# Mutations in a nanobody against a Bacillales DUF6843 domain-containing protein

The target was a DUF6843 domain-containing protein from Bacillales.

Target sequence: MLIVNSGSPDFRAINYYLPKEFEGCAVILYNQKDASPLTISNDKEIDIIFDENGFFKTSSPKDFGWQSEDDSGYHKANYFSGGTPLAKKDIHSHNSGSYGGDNAEDIQHESISVKTKDACQADLVINIIENNLK

Starting nanobody, numbered sequentially: QVQLQESGGGLVQPGGSLRLSCAASGRTFGLKFMSWFRQAPGKEREFVAVALLDKPVRFYADSVQGRFTVSRDDAKNTVYLQMNSLKPEDTAVYYCAISAEGGFYSEDAYWGQGTQVTVSS

Folding the sequences together gives this model.
């Protein structure tokens, strides 16, 4: 008998807290040994709190808290600016990617275009990542 | 000066796989981003994935992360899109693009003609 370990995610939503009046490209960098891990709150939510420049890094992997072997990693996302919910129209894109070779040590990242369409371009995201890998 | 030729599209059942190819010919000097986009009927063209030609960097839209993989064969000037765990929502014309800047949204990209991917039973 094949036993498939499937269940609900350990969390129900990720909350993205952007700085007050932030506009531009926000970037998340995963798998950073010198950063704090993600945690799941008592309300089953993960909080990602960006700094003034729209940057956040964590030692946790991007799939932190995922319970299924589902390829998408899909979850409910809530976006805030200065503690106030952002309108859905203000999030123009939310992309993910990897930096590095094809090995298991690839650095995973996400980029969010806030208020300005095309705020995140791939070359800008690469520059932000490279400046923060020092 | 550069031409792109996509191939590998077709009809596949849900849960199936396809591998798309995009071969670049002509002058590629100064071009850095080879991207995949898709357009479903009645929808705007959307970013799918991009590989850099000069760095080991790849990006994916959230909707395809973990299911699609972009890779390169530099000797053939070819980029591949491996599509696994296909869903009906992946049905679209898939376009290859190459550009010097941007990668996600680029007005200065060169585009291929597209290849149809249909996911249905």
């Amino acid at each position: 008998m094949l036993i498939v370990n499937s269940g609900s995610p350990d969390f129900r939503a990720i909350n993205y807290y952007l700085p007050k009046e932030f506009e531009g490209c926000a970037v998340i960098l995963y798998n950073q040994k010198d950063a704090s891990p993600l945690t799941i709150s008592n309300d089953k939510e993960i909080d990602i709190i960006f700094d003034e420049n729209g940057f956040f890094k964590t030692s946790s992997p991007k799939d932190f808290g995922w319970q299924s072997e589902d390829d998408s990693g899909y979850h409910k996302a809530n976006y805030f600016s200065g503690g106030t919910p952002l309108a859905k129209k203000d999030i123009h894109s939310h992309n993910s990617g990897s930096y590095g070779g094809d090995n298991a040590e690839d650095i995973q990242h996400e980029s969010i275009s806030v208020k300005t369409k095309d705020a995140c371009q791939a070359d800008l995201v690469i520059n932000i990542i490279e400046n923060n890998l020092k | 000066q550069v031409q792109l030729q996509e191939s590998g599209g077709g009809l596949v059942q849900p849960g199936g796989s396809l591998r798309l190819s995009c071969a670049a010919s002509g002058r590629t000097f100064g071009l850095k981003f080879m991207s995949w986009f898709r357009q479903a009927p009645g929808k705007e063209r959307e970013f799918v994935a991009v590989a850099l030609l000069d760095k080991p960097v790849r990006f994916y839209a959230d909707s395809v992360q973990g299911r699609f993989t972009v890779s390169r064969d530099d000797a053939k000037n070819t980029v591949y899109l491996q599509m696994n765990s296909l869903k009906p929502e992946d049905t679209a014309v898939y376009y290859c693009a190459i550009s010097a800047e941007g990668g996600f949204y680029s007005e200065d990209a060169y585009w291929g003609q597209g290849t149809q991917v249909t996911v249905s039973s």

All structures and binding outcomes described here were computed predictions, not measured results.

## L52A

L52, in the binder's CDR2, rested against I126 on a target helix. The alanine mutant was expected to be a much stronger binder and became the template. A52 only grazed I126, but binder F33 now reached that residue, and binder K55 settled against target E130. Removing bulk probably let these neighbors fit the helix more closely, outweighing a new approach between the like charges of binder E101 and target D123.

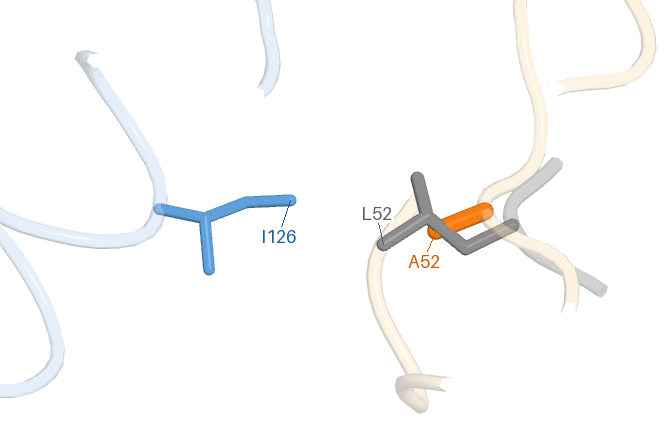
L52A beside target I126, with the old side chain gray, the new one orange and the target residue blue. In every panel, a dashed line is a polar contact in that particular model; some don't hold up in repeat predictions, and the text doesn't count them.

## Y105N

Y105, in CDR3, lay against target D118 and Q121. Asparagine was predicted to be harmless but offered no gain, so the template stayed unchanged. N105 kept only the D118 contact, suggesting that the ring contributed little.

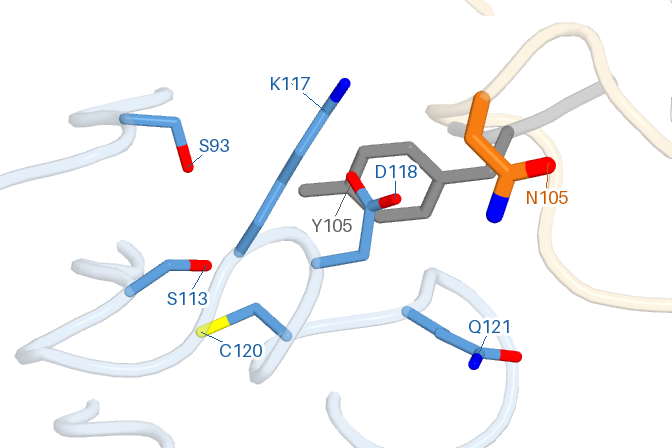
Y105N with target S93, S113, K117, D118, C120 and Q121.

## F33I and Y105N

This mutant combined Y105N with a mutation of F33, the CDR1 residue covering target A122, D123 and I126. The calculation strongly disfavored the pair. No reliable bound structure emerged. Since Y105N alone had been tolerated, F33I was the likely cause, perhaps because isoleucine could not span the helix surface as the ring had.

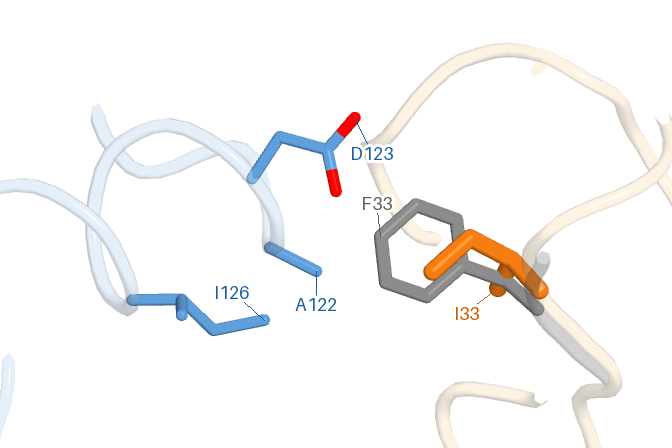
F33I with target A122, D123 and I126.

## R58Y and F104Y

In CDR2, R58 hydrogen-bonded to target S98 and H109 and formed a salt bridge with target D106. In CDR3, F104 lay on target C120, Q121 and A122. The double mutant was a poorer predicted binder and was dropped. Y58 kept the backbone bonds but lost the salt bridge and the side-chain bond to S98, while Y104 kept its packing and added a backbone bond to Q121. Binder D62 also lost its backbone bond to target H94. The two mutations' effects could not be separated here.

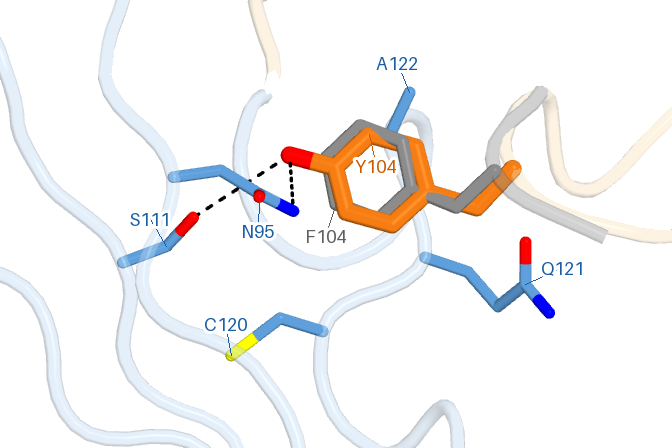
F104Y with target N95, S111, C120, Q121 and A122.

## F59G and G102T

F59, in CDR2, sat among target H109, A122, V125 and I126, and G102, in CDR3, bonded backbone to backbone with A122. Together, the mutations were expected to reduce affinity sharply. The mutant could not be placed on the target with confidence. Emptying a hydrophobic site or crowding a close backbone approach could each have been responsible.

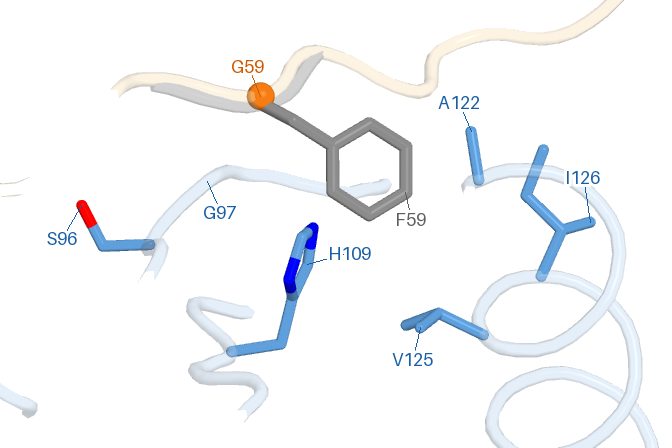
F59G laid onto the template's pose, with target S96, G97, H109, A122, V125 and I126.

## L31F and R58T

L31, in CDR1, had no consistent target contact, whereas R58 engaged target S98, D106 and H109. The pair was predicted to be helpful, and both mutations joined L52A in the template. F31 also made no lasting contact. T58 gave up the salt bridge but kept the hydrogen bonds, and CDR3 gained backbone bonds to target Q121 and D123. Threonine suits extended strands and may have supported the pairing with S98, although this mutant alone could not assign the credit.

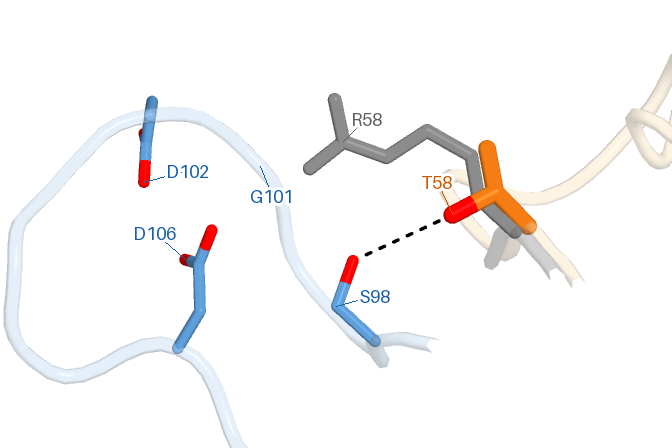
R58T with target S98, G101, D102 and D106.

## T58R

This mutation restored arginine, with F31 retained, where T58 had bonded to target S98 and H109. The result was expected to be a weaker binder, so T58 stayed. R58 formed a salt bridge with target D102 but lost the H109 bond and the side-chain bond to S98, and binder G102 lost its backbone pairing with target D123. In this template, threonine's fit apparently mattered more than a charge pair.

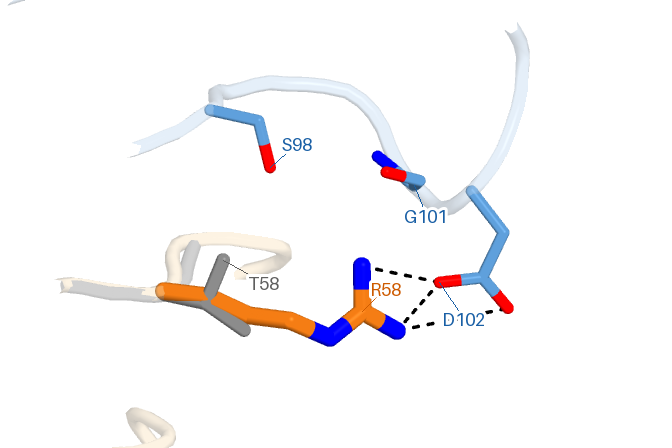
T58R with target S98, G101 and D102.

## Y105N on the L31F/L52A/R58T template

Y105 now touched target D118 and made a backbone hydrogen bond to target Q121. Predicted affinity was essentially unchanged with asparagine, which was not adopted. N105 only brushed both residues, again suggesting that these contacts were dispensable.

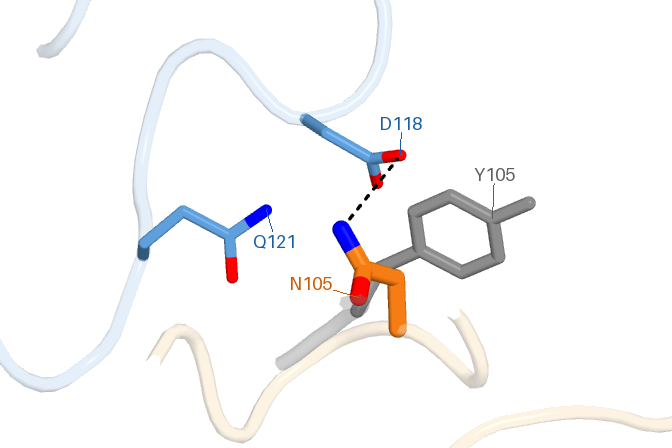
Y105N with target D118 and Q121.

## Y105P

The same tyrosine, next to target D118 and Q121, was changed to proline. This mutation was predicted to be harmful. P105 made no persistent target contact. Because asparagine had loosened those contacts without penalty, the likelier cause was proline's constraint on the CDR3 backbone.

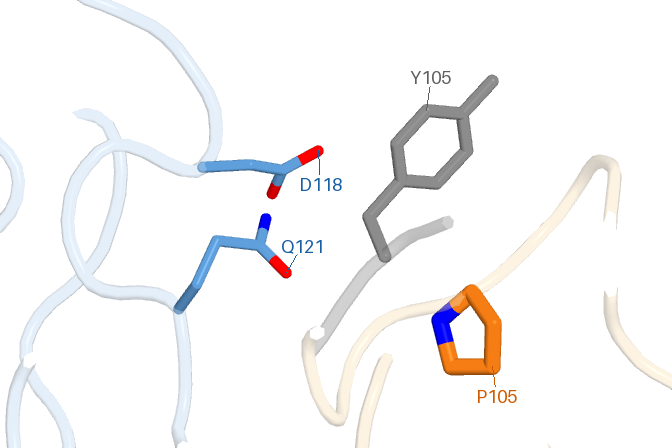
Y105P with target D118 and Q121.

## V57A

V57, in CDR2, was in contact with target Y99 and I126. Alanine was expected to enhance affinity and was carried into the template. A57 still touched both residues, and neighboring binder P56 now lay against Y99 too. The smaller side chain probably let the loop sit closer to the target strand.

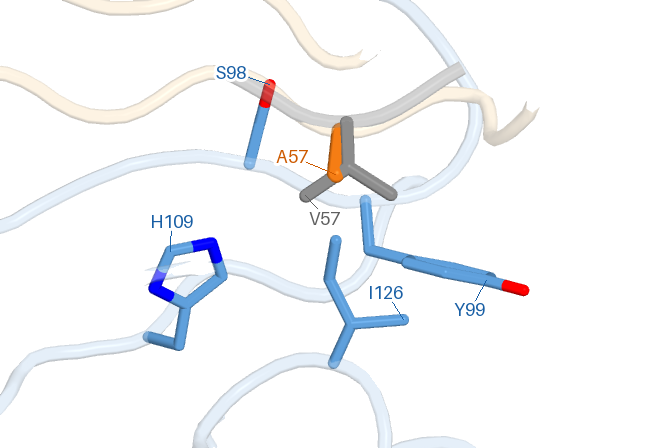
V57A with target S98, Y99, H109 and I126.

## A57L

Leucine replaced the new alanine beside target Y99 and I126. The mutant was a far poorer predicted binder. It yielded no dependable model of the complex, but the order of preference (alanine, then valine, then leucine) suggested a space too tight for a large side chain.

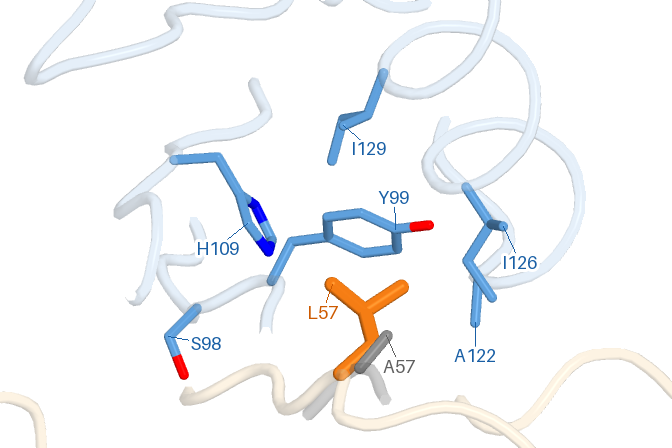
A57L with target S98, Y99, H109, A122, I126 and I129.

## T58R on the V57A-containing template

Here T58 bonded to target S98 through both backbone and side chain. Arginine was predicted to be roughly neutral this time, and the template kept threonine. R58 retained the backbone pairing, lost the side-chain bond and gained a backbone bond to target H109. Threonine's advantage thus seemed to depend on its surroundings, for reasons the contacts did not settle.

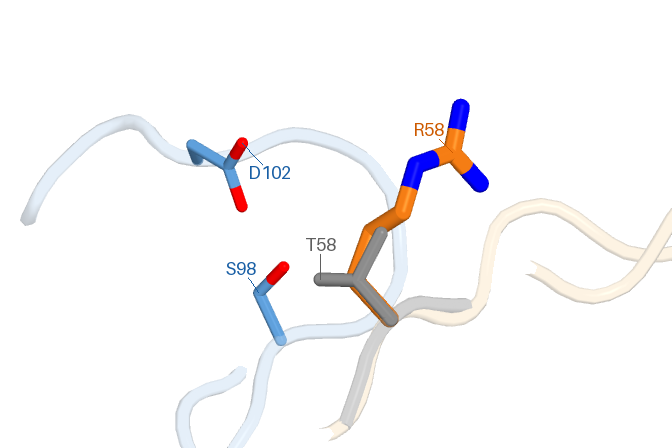
T58R with target S98 and D102.

## F33V

The ring of F33 stretched across target A122, D123 and I126. Valine was disfavored by the calculation. V33 scarcely reached A122, and CDR3 lost contacts with target N95, Q121 and D123. As with isoleucine, a smaller branched side chain apparently could not cover the helix, and the ring may also have helped position CDR3.

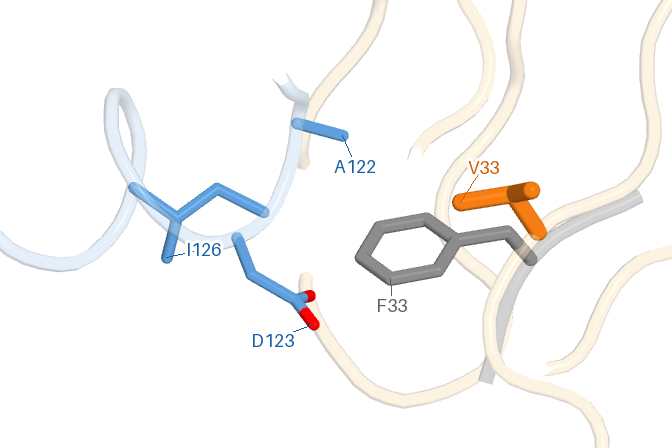
F33V with target A122, D123 and I126.

## G102D

The backbone of binder G102 hydrogen-bonded to target A122 and D123. Aspartate was expected to reduce affinity. It lost those bonds and leaned on target Q121 instead, while binder F104 and Y105 lost their backbone bonds to Q121. A side chain probably obstructed the close approach that glycine allowed, and repulsion from D123 may have added to the cost.

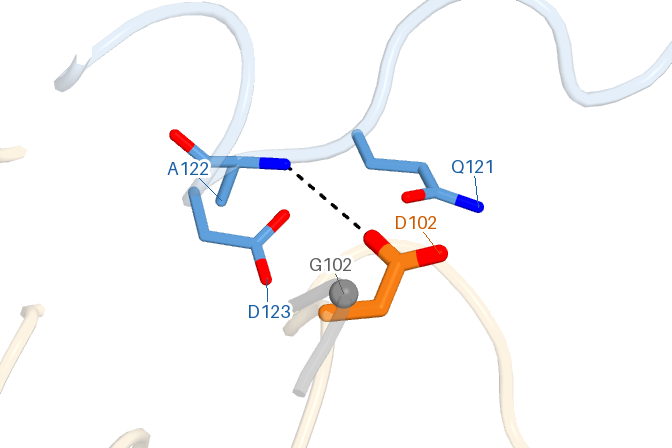
Binder G102D with target Q121, A122 and D123.

## F59L

F59 occupied the site lined by target H109, A122, V125 and I126. With leucine there, the nanobody was expected to be a much weaker binder. L59 no longer reached I126, though it kept the other contacts, and binder P56 came away from target Y99. Hydrophobic character alone seemed insufficient without the ring's size and shape, consistent with the mutant containing F59G.

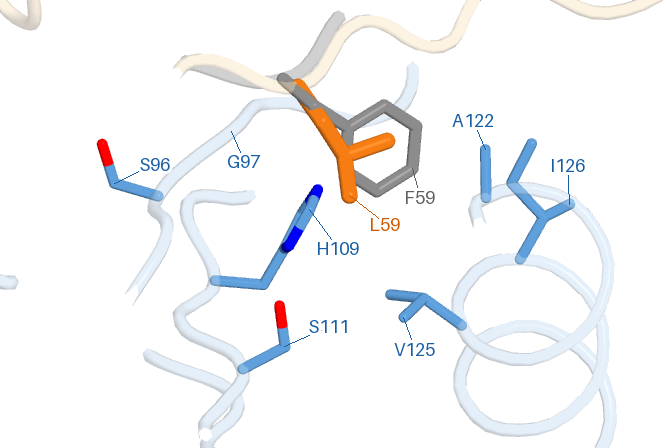
F59L with target S96, G97, H109, S111, A122, V125 and I126.

## F104Y

F104 nestled against target N95, C120, Q121 and A122, with a backbone bond to Q121. Tyrosine, now introduced alone, was predicted to be harmful. Y104 preserved all these contacts and added a hydrogen bond to target S111, so the contacts did not explain the result. Possibly the new bond did not repay the cost of stripping water from the hydroxyl.

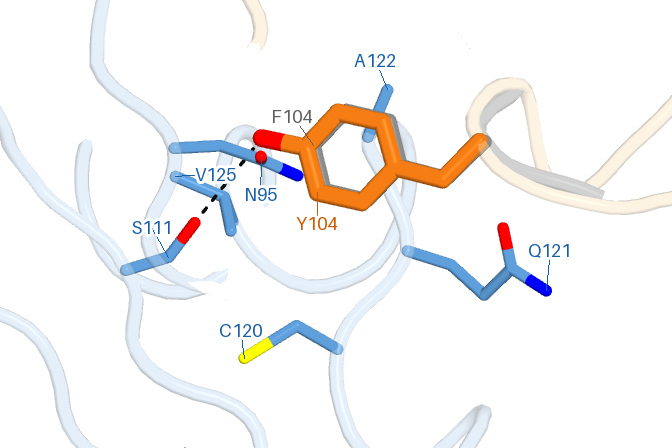
F104Y with target N95, S111, C120, Q121, A122 and V125.

## L31F, L52A, V57A and R58T together

The best design carried these four mutations. It was a far better predicted binder than the starting nanobody, and its interface was modelled with confidence.

Final sequence: QVQLQESGGGLVQPGGSLRLSCAASGRTFGFKFMSWFRQAPGKEREFVAVAALDKPATFYADSVQGRFTVSRDDAKNTVYLQMNSLKPEDTAVYYCAISAEGGFYSEDAYWGQGTQVTVSS

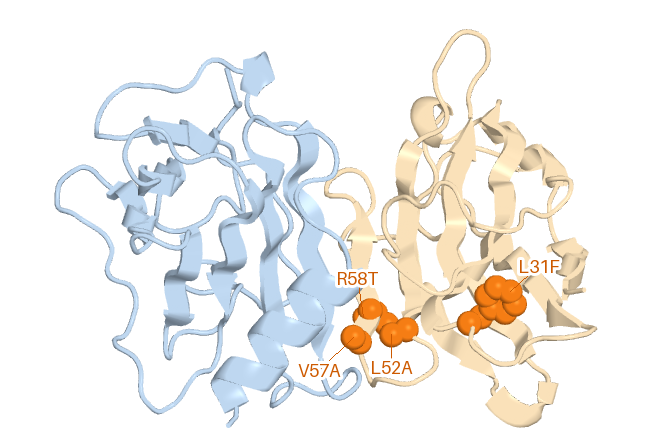
The final complex, with the target pale blue, the binder pale orange and the mutated side chains as orange spheres.

The predictions favored a binder that paired its backbone with the target's, through binder P56, T58, Y60 and D62 against target G100, S98, S96 and H94, respectively. They favored phenylalanine at binder positions 33, 59 and 104 around target A122, and glycine at binder position 102 for close backbone bonding to the start of the helix. Binder F47 against target N95 and the salt bridge from binder K55 to target E130 completed the interface, though neither was varied.

In CDR2, the calculations preferred alanine at positions 52 and 57, near target I126, and threonine at 58 matched or bettered arginine. Binder position 105 accepted tyrosine or asparagine, and any benefit of F31 remained unestablished. The predictions disfavored bulk at binder positions 52 and 57, loss of the rings at 33 and 59, aspartate at 102, a hydroxyl at 104 and proline at 105.